Designing a minibinder against an SRPBCC family protein

A single arginine stands out from a strand of our target, at a site otherwise rich in threonines, serines and glycines. The target is an SRPBCC family protein from a hydrothermal vent metagenome, possibly one domain of it, and the binder is a helical protein of 92 residues.

Target sequence: MKIHTAVGQYNASPDVLFSLLSKEENLPKWASNFCTSIEQREDHYFITTTSGQELCFKIEANAETGTIDMAVGTSKDRMWSGPHRVASDNLGGSLFIFTHIQSPGQTNEEFDMGCKGLAEEFEVIRSLVD

Starting binder: EKKVSKEEIRKVVEDIVKELKKYGYILKNFGGFLVMLLYSLGFTEKTLEKFKKKIKKILKKASKNKKLDKESNKKIGKKIFDLAKEVVKEEN

Predicted complex (target, then binder):
Amino acid sequence: MKIHTAVGQYNASPDVLFSLLSKEENLPKWASNFCTSIEQREDHYFITTTSGQELCFKIEANAETGTIDMAVGTSKDRMWSGPHRVASDNLGGSLFIFTHIQSPGQTNEEFDMGCKGLAEEFEVIRSLVD
Amino acid sequence: EKKVSKEEIRKVVEDIVKELKKYGYILKNFGGFLVMLLYSLGFTEKTLEKFKKKIKKILKKASKNKKLDKESNKKIGKKIFDLAKEVVKEEN
């Protein structure tokens, strides 16, 4: 099981960055290597991935701590959460701390491709907030 | 019937991913979630063998596709994902 933590630094304030990243409906705006669309069905969100898969998606966020847990799964009852955080850079800007954990059954090659795609997505986030 | 192990499912999925990659498809976050789906659907040896037979037809068509773009990646991924669900429904 591989684990990778990436950090993006932004000129935007932590509140601005958190507001973008903590809402499920914003995922397609920035996660362009993962998500093509999102749809709310009753009390749950469903995404279509760039590989045509439908996955259940949920964000659990706490603005006081800047924590953002992003969960994906094949159903509402089988979700795998990634632990993320928005924090101050102590200079008026912000940090996005994203931990990518290799999912069960994911190959090392797929994981490495995901890490490369995340770096590109960090630049998409920059274009949206900076 | 007895459910196949996650490891058996992973091997089948790895072969599918390798073939699609060989044909030039770029499938992000595909293999891992396909393994999870097949396992969560409760695939048996019978279901897995039926899936393997039907996937060969999909892969043969995929090998002939000359226009490989983001839409082609989505279409082939969706087709495989949907096939897994259909195979289980047919056996139930």

Nothing here is measured: the structures are predictions, and each change is judged by how a model rates the predicted interface.

At the start, binder helix 2 and the loop before it lie across the target's strands and reach the target helix bearing E110. Binder helix 4 rests against target residues T50 to Q53, and helix 1 lies near target T107 and E109. Each design is built on the running best and compared with it.

Problem. What happens with D69S, in a binder loop?

Solution. The ranking hardly moves. Neither aspartate nor serine keeps a steady contact with the target, so the lost charge probably matters little. We keep the starting design.

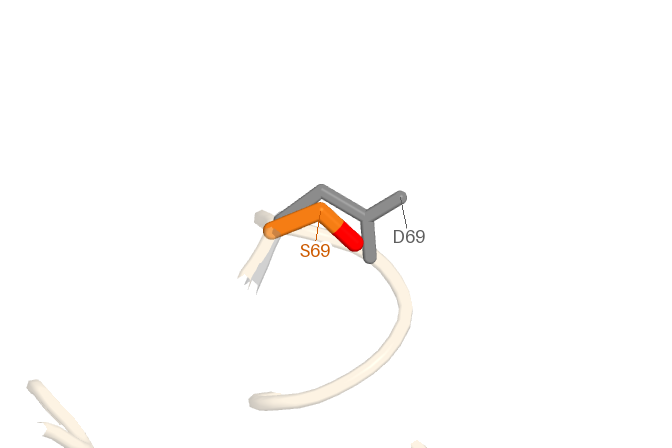
D69S, with no target residue near enough to draw; in these close-ups the old side chain is gray, the new one orange and target residues blue. Each close-up shows one of several predicted models, with close polar atoms joined by dashes; only those that persist from model to model count as bonds in the text.

Problem. What does E14Q do on binder helix 1?

Solution. It ranks about level and is set aside. Glutamate only grazes target T107, and so does the similarly sized, neutral glutamine.

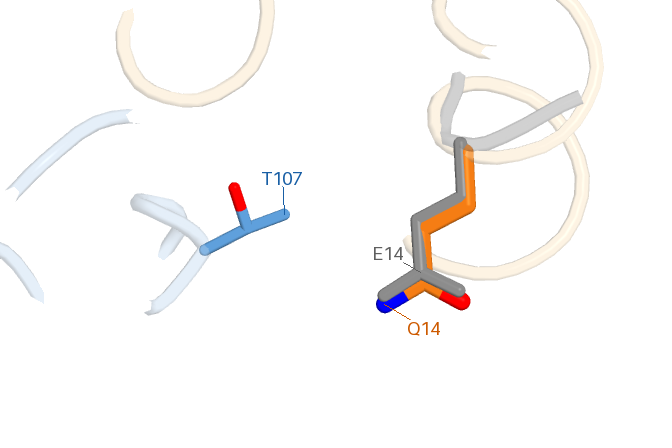
E14Q beside target T107.

Problem. How does K78L, on binder helix 4, fare?

Solution. It ranks far lower, and the model can no longer place the binder with confidence. The lysine lies against target G52. Glycine leaves its backbone exposed, which may suit a slender, flexible side chain better than a branched leucine. The lysine stays.

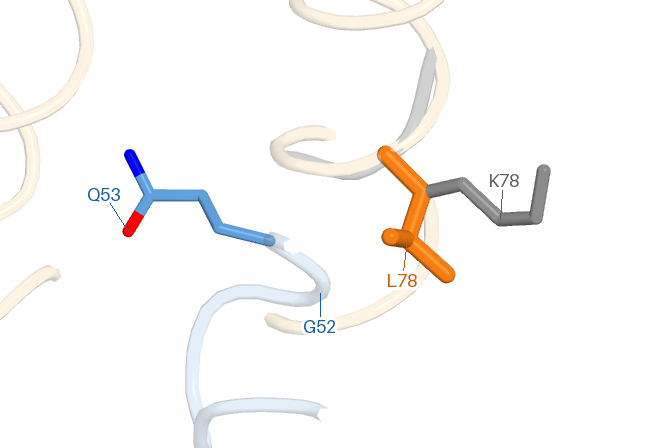
K78L laid onto the earlier pose, with target G52 and Q53.

Problem. What follows from reversing a charge on helix 1 with K21E?

Solution. There is no clear predicted gain or loss. The lysine forms a salt bridge with target E109. Glutamate instead hydrogen-bonds to target T107, while sitting close to the like charges of E109 and E110. New contacts, including binder M36 against target G73 and T74, may offset that repulsion, or the bridge may be worth little. The change is not kept.

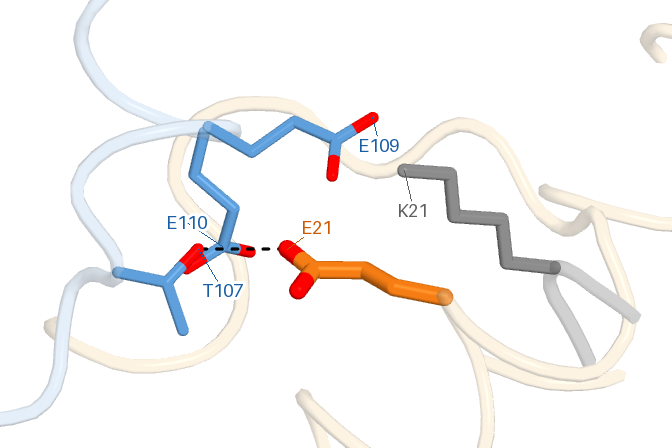
K21E with target T107, E109 and E110.

Problem. Take L27F+M36K+Y39D, in helix 2 and the loop before it. Where does it rank?

Solution. Far worse, with no dependable pose. Beforehand, binder L27 rests on target S51, M36 lies against target W80, and Y39 just brushes target R78. Putting a charge where methionine meets an aromatic ring could be costly, as could enlarging L27, but the changes cannot be separated. All are dropped.

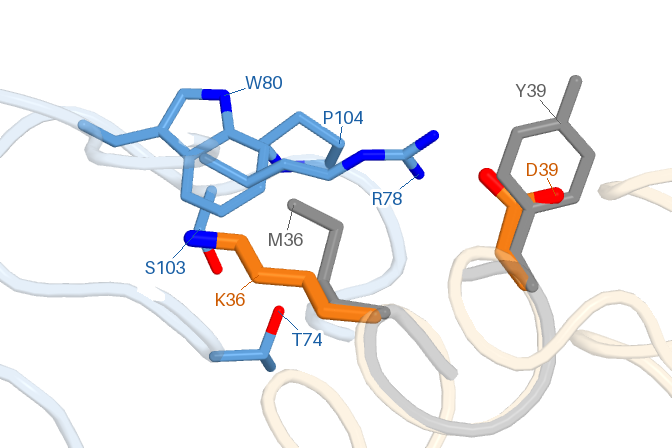
M36K and Y39D laid onto the earlier pose, with target T74, R78, W80, S103 and P104.

Problem. What is the effect of S40D on helix 2?

Solution. It is expected to enhance affinity. Serine merely rests against target R78, the arginine we began with. Aspartate keeps that contact, adds a salt bridge to it and hydrogen-bonds to target T74. A short carboxylate that satisfies both a positive charge and a hydroxyl is the likely explanation. Elsewhere, binder K74 gains a hydrogen bond to target T36. S40D enters the running best.

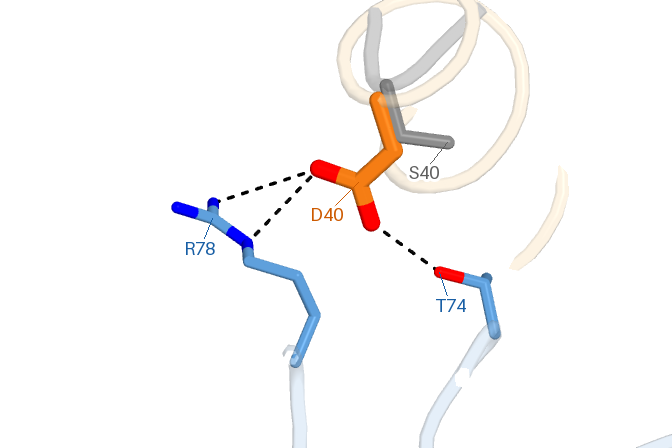
S40D with target T74 and R78.

Problem. How does K74M on helix 4 compare?

Solution. It ranks much the same. The hydrogen bond to target T36 goes, and methionine only skims T36 and the target stretch from T48 to G52. That bond appears dispensable, though the running best keeps its lysine.

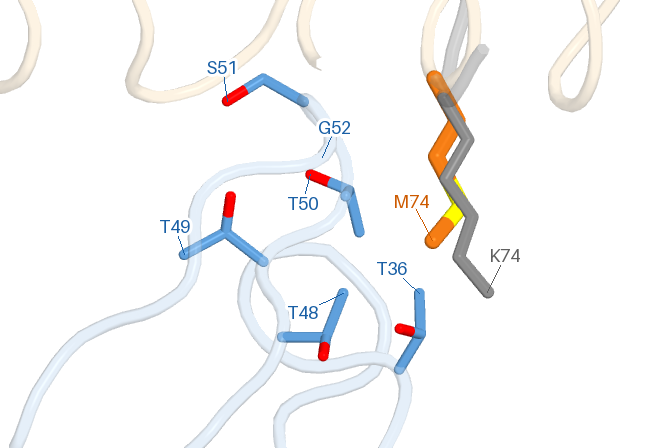
K74M with target T36 and T48 through G52.

Problem. And K28M, in the loop before helix 2?

Solution. Predicted affinity is essentially unchanged. The lysine has a hydrogen bond to target N33 and a backbone hydrogen bond with target S51. Methionine gives these up and packs against target N33 and M113, perhaps an even trade of polar for nonpolar contact. This design is not adopted.

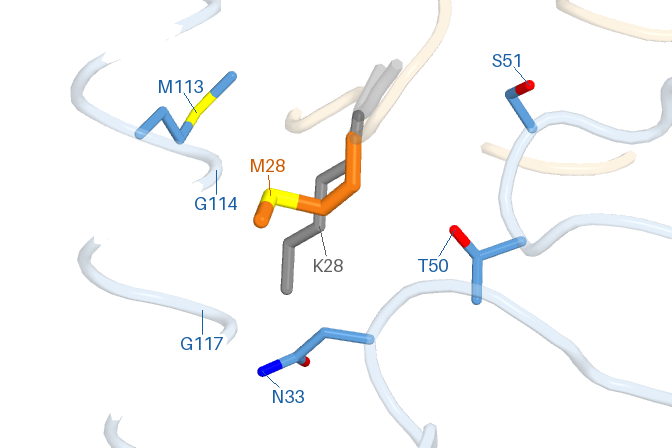
K28M with target N33, S51, M113 and neighbours.

Problem. Does T47S, on helix 3, alter the ranking?

Solution. Not appreciably. Neither residue holds a contact with the target, so the interface has little reason to notice a missing methyl group. Threonine remains.

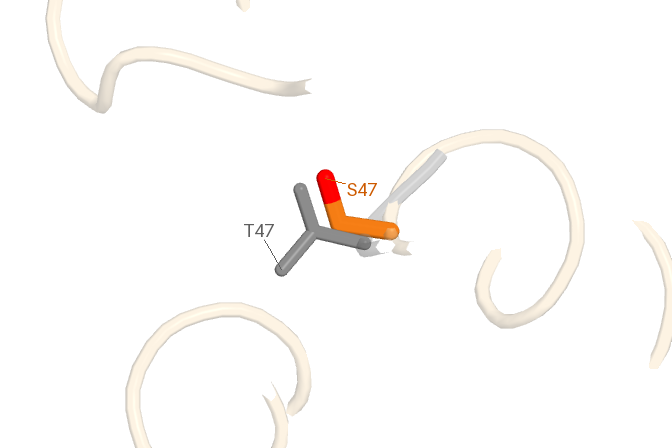
T47S, with no target residue close enough to show.

Problem. What comes of E14D+K28M+F33G, spanning helix 1, the loop and helix 2?

Solution. A large predicted gain. Binder F33 packs against target L55 and V72; glycine surrenders that packing and makes a backbone hydrogen bond with target Q53. M28 lies against target M113, and D14, like the glutamate, only grazes target T107. Elsewhere binder R10 now hydrogen-bonds to the backbone of target G105, N29 hydrogen-bonds to target Q106, and M36 packs on G105.

Removing the ring may let helix 2 settle differently. K28M made no difference alone and position 14 makes little contact, which points toward F33G, but no design isolates it. All three changes are carried forward.

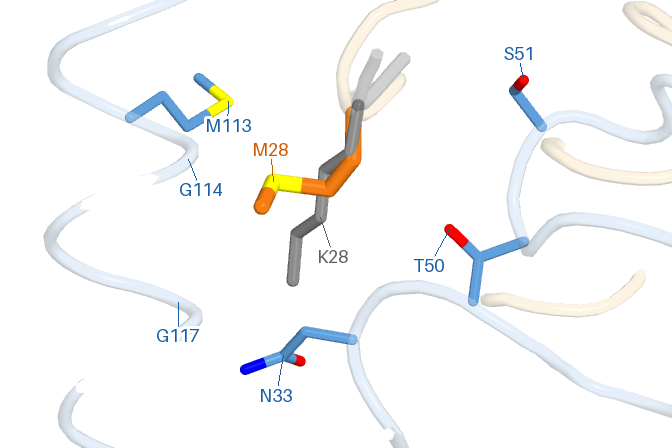
K28M from the combined design, with target N33, S51, M113 and neighbours.

Problem. Near the start of helix 1, what does K6I do?

Solution. The design ranks higher. Lysine scarcely reaches target P104, whereas isoleucine packs against it. A proline ring offers a small nonpolar surface, plausibly a better match for a compact hydrocarbon than for a charged chain. K6I joins the running best.

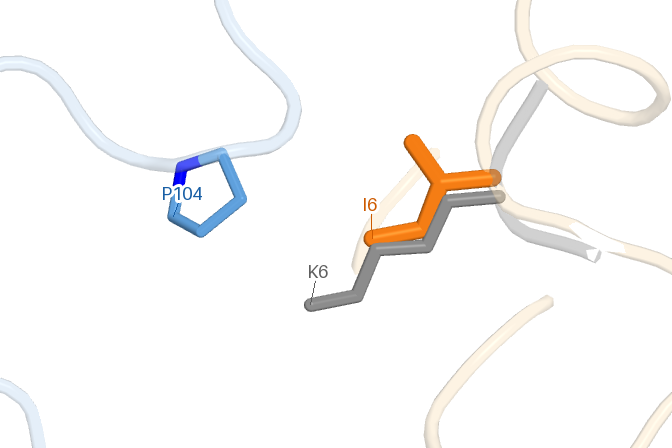
K6I with target P104.

Problem. How does I6Y+R10F+L37M, on helices 1 and 2, perform?

Solution. It is expected to reduce affinity. Tyrosine still packs on target P104. Binder R10, however, has both its hydrogen bond to target G105 and a salt bridge with target E110, and phenylalanine can only lie against G105 and T107. Binder L37 packs on target T74, which methionine hardly reaches. Losing the arginine's polar contacts is a reasonable suspect, though any of the changes could contribute. None is retained.

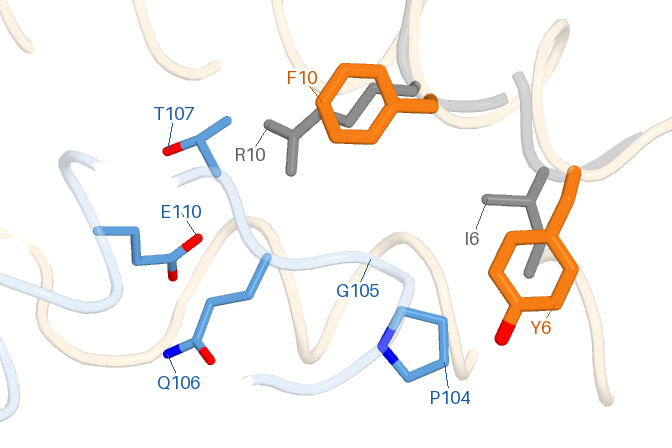
R10F and I6Y with target P104 through T107 and E110.

Problem. Where does R10Y+L37A+F81L, across helices 1, 2 and 4, land?

Solution. Far below the running best, and without a reliable pose. Tyrosine cannot supply the charge that R10 offers target E110, alanine shortens the side chain resting on target T74, and leucine replaces the ring covering target G52 and Q53. Both designs that alter R10 and L37 rank lower, which suggests that at least one of the pair matters. We discard the set.

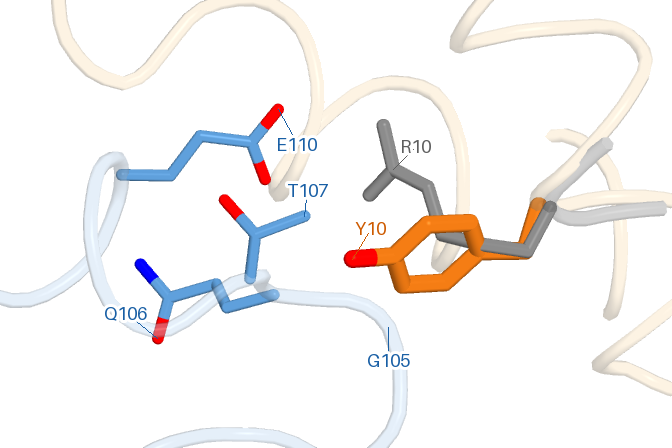
R10Y laid onto the earlier pose, with target G105, Q106, T107 and E110.

Problem. What about K21R on helix 1 with two changes on helix 4, giving K21R+K78Y+F81N?

Solution. The predicted loss is large, and the binder's placement becomes uncertain. K21 has no steady contact in the running best, while binder K78 packs on target G52 and F81 on G52 and Q53. Since K78L alone ranks far lower, the helix 4 changes are the likelier cause: a bulky ring replaces the lysine, and a small amide replaces the phenylalanine. The running best stands.

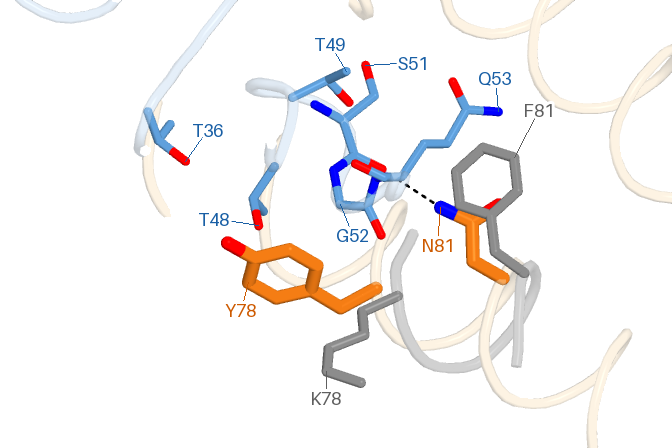
F81N and K78Y with target G52, Q53 and neighbours.

Problem. In the loop and helix 2, what does N29Y+G32S+M36S bring?

Solution. Roughly a tie. Binder N29 trades its hydrogen bond to target Q106 for tyrosine packing on target F34 and G114. G32 has a backbone hydrogen bond with target E110, whereas serine lies against Q106. Shortening M36 gives up packing on target P104 and G105, and binder K21 regains its salt bridge with target E109. Gains and losses may cancel, and the changes are left behind.

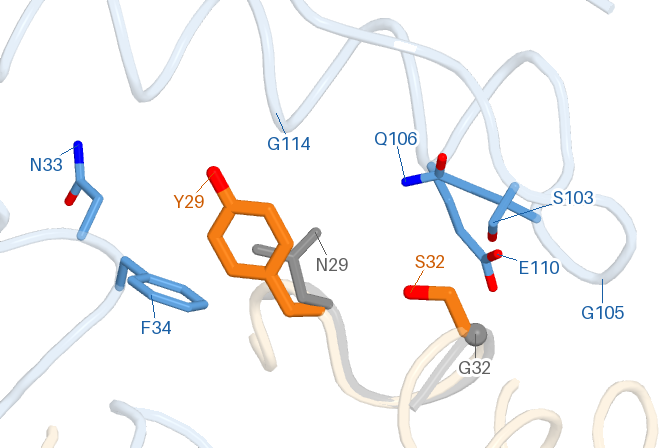
N29Y and G32S with target F34, Q106, E110, G114 and neighbours.

Problem. What is the result of F30R, at the start of helix 2?

Solution. It ranks far worse, and no convincing pose emerges. The phenylalanine packs against target S51. Although target E109 and E110 are nearby, arginine is apparently no substitute, perhaps because its charge is awkward to accommodate where the ring sits. F30 stays.

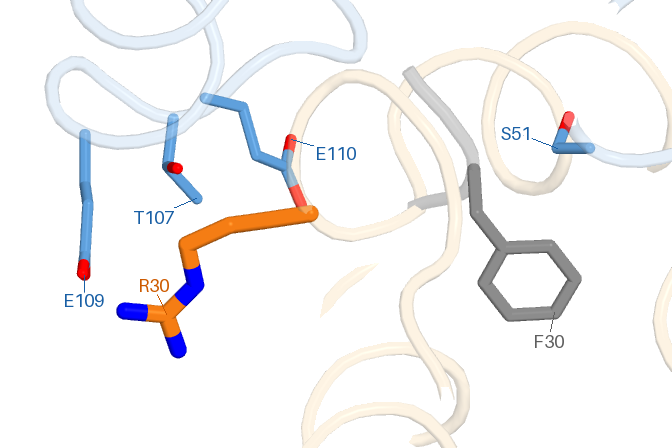
F30R laid onto the earlier pose, with target S51, T107, E109 and E110.

Problem. How does D14T+V35S+G77Y, on helices 1, 2 and 4, turn out?

Solution. It is expected to reduce affinity sharply. Threonine only grazes target T107 and E109. Serine keeps the valine's contact with target G105 and adds a hydrogen bond to its backbone, and tyrosine packs on target S51, which glycine hardly touched. Meanwhile binder R10 shifts its hydrogen bond from G105 to the backbone of target P104, losing its packing on T107 and its salt bridge with E110. That shift may contribute, but the contacts do not fully explain so large a fall. The set is rejected.

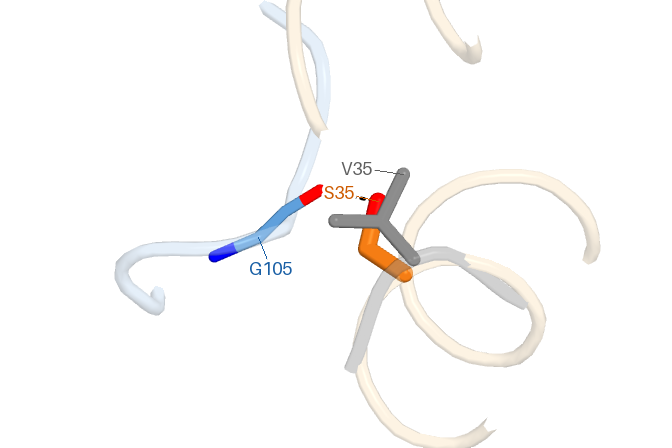
V35S with target G105.

The best design overall carries K6I+E14D+K28M+F33G+S40D. It ranks far above the start, with a confidently predicted interface.

Final binder: EKKVSIEEIRKVVDDIVKELKKYGYILMNFGGGLVMLLYDLGFTEKTLEKFKKKIKKILKKASKNKKLDKESNKKIGKKIFDLAKEVVKEEN

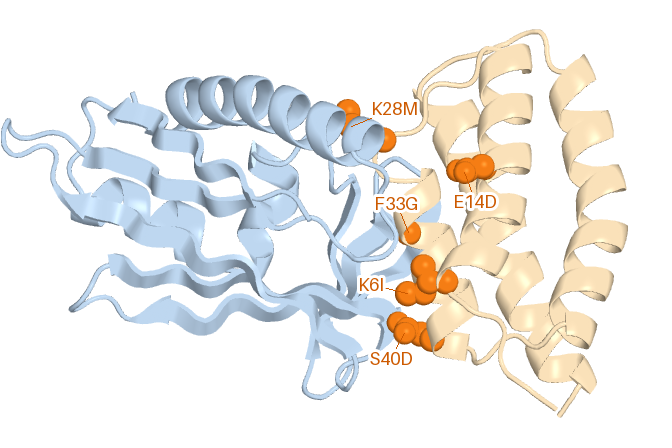
The final complex, with the target pale blue, the binder pale orange and side chains that differ from the start as orange spheres.

What does this target want? The predictions favor an aspartate at binder position 40, facing target R78 and T74, and a nonpolar side chain such as isoleucine at 6, against target P104. They favor keeping phenylalanine at 30 against target S51 and lysine at 78 against target G52. Glycine at 33, with its backbone bonded to target Q53, is favored in company with D14 and M28.

On evidence from combined changes only, the predictions also favor arginine at 10 for target G105 and E110, leucine at 37 for target T74, and phenylalanine at 81 over target G52 and Q53. Binder positions 14, 21, 28, 47, 69 and 74 each tolerate the single change tried. The clearest things to avoid are arginine at 30 and leucine at 78, with caution warranted for any combination that disturbs R10 or the helix 4 side chains covering target G52.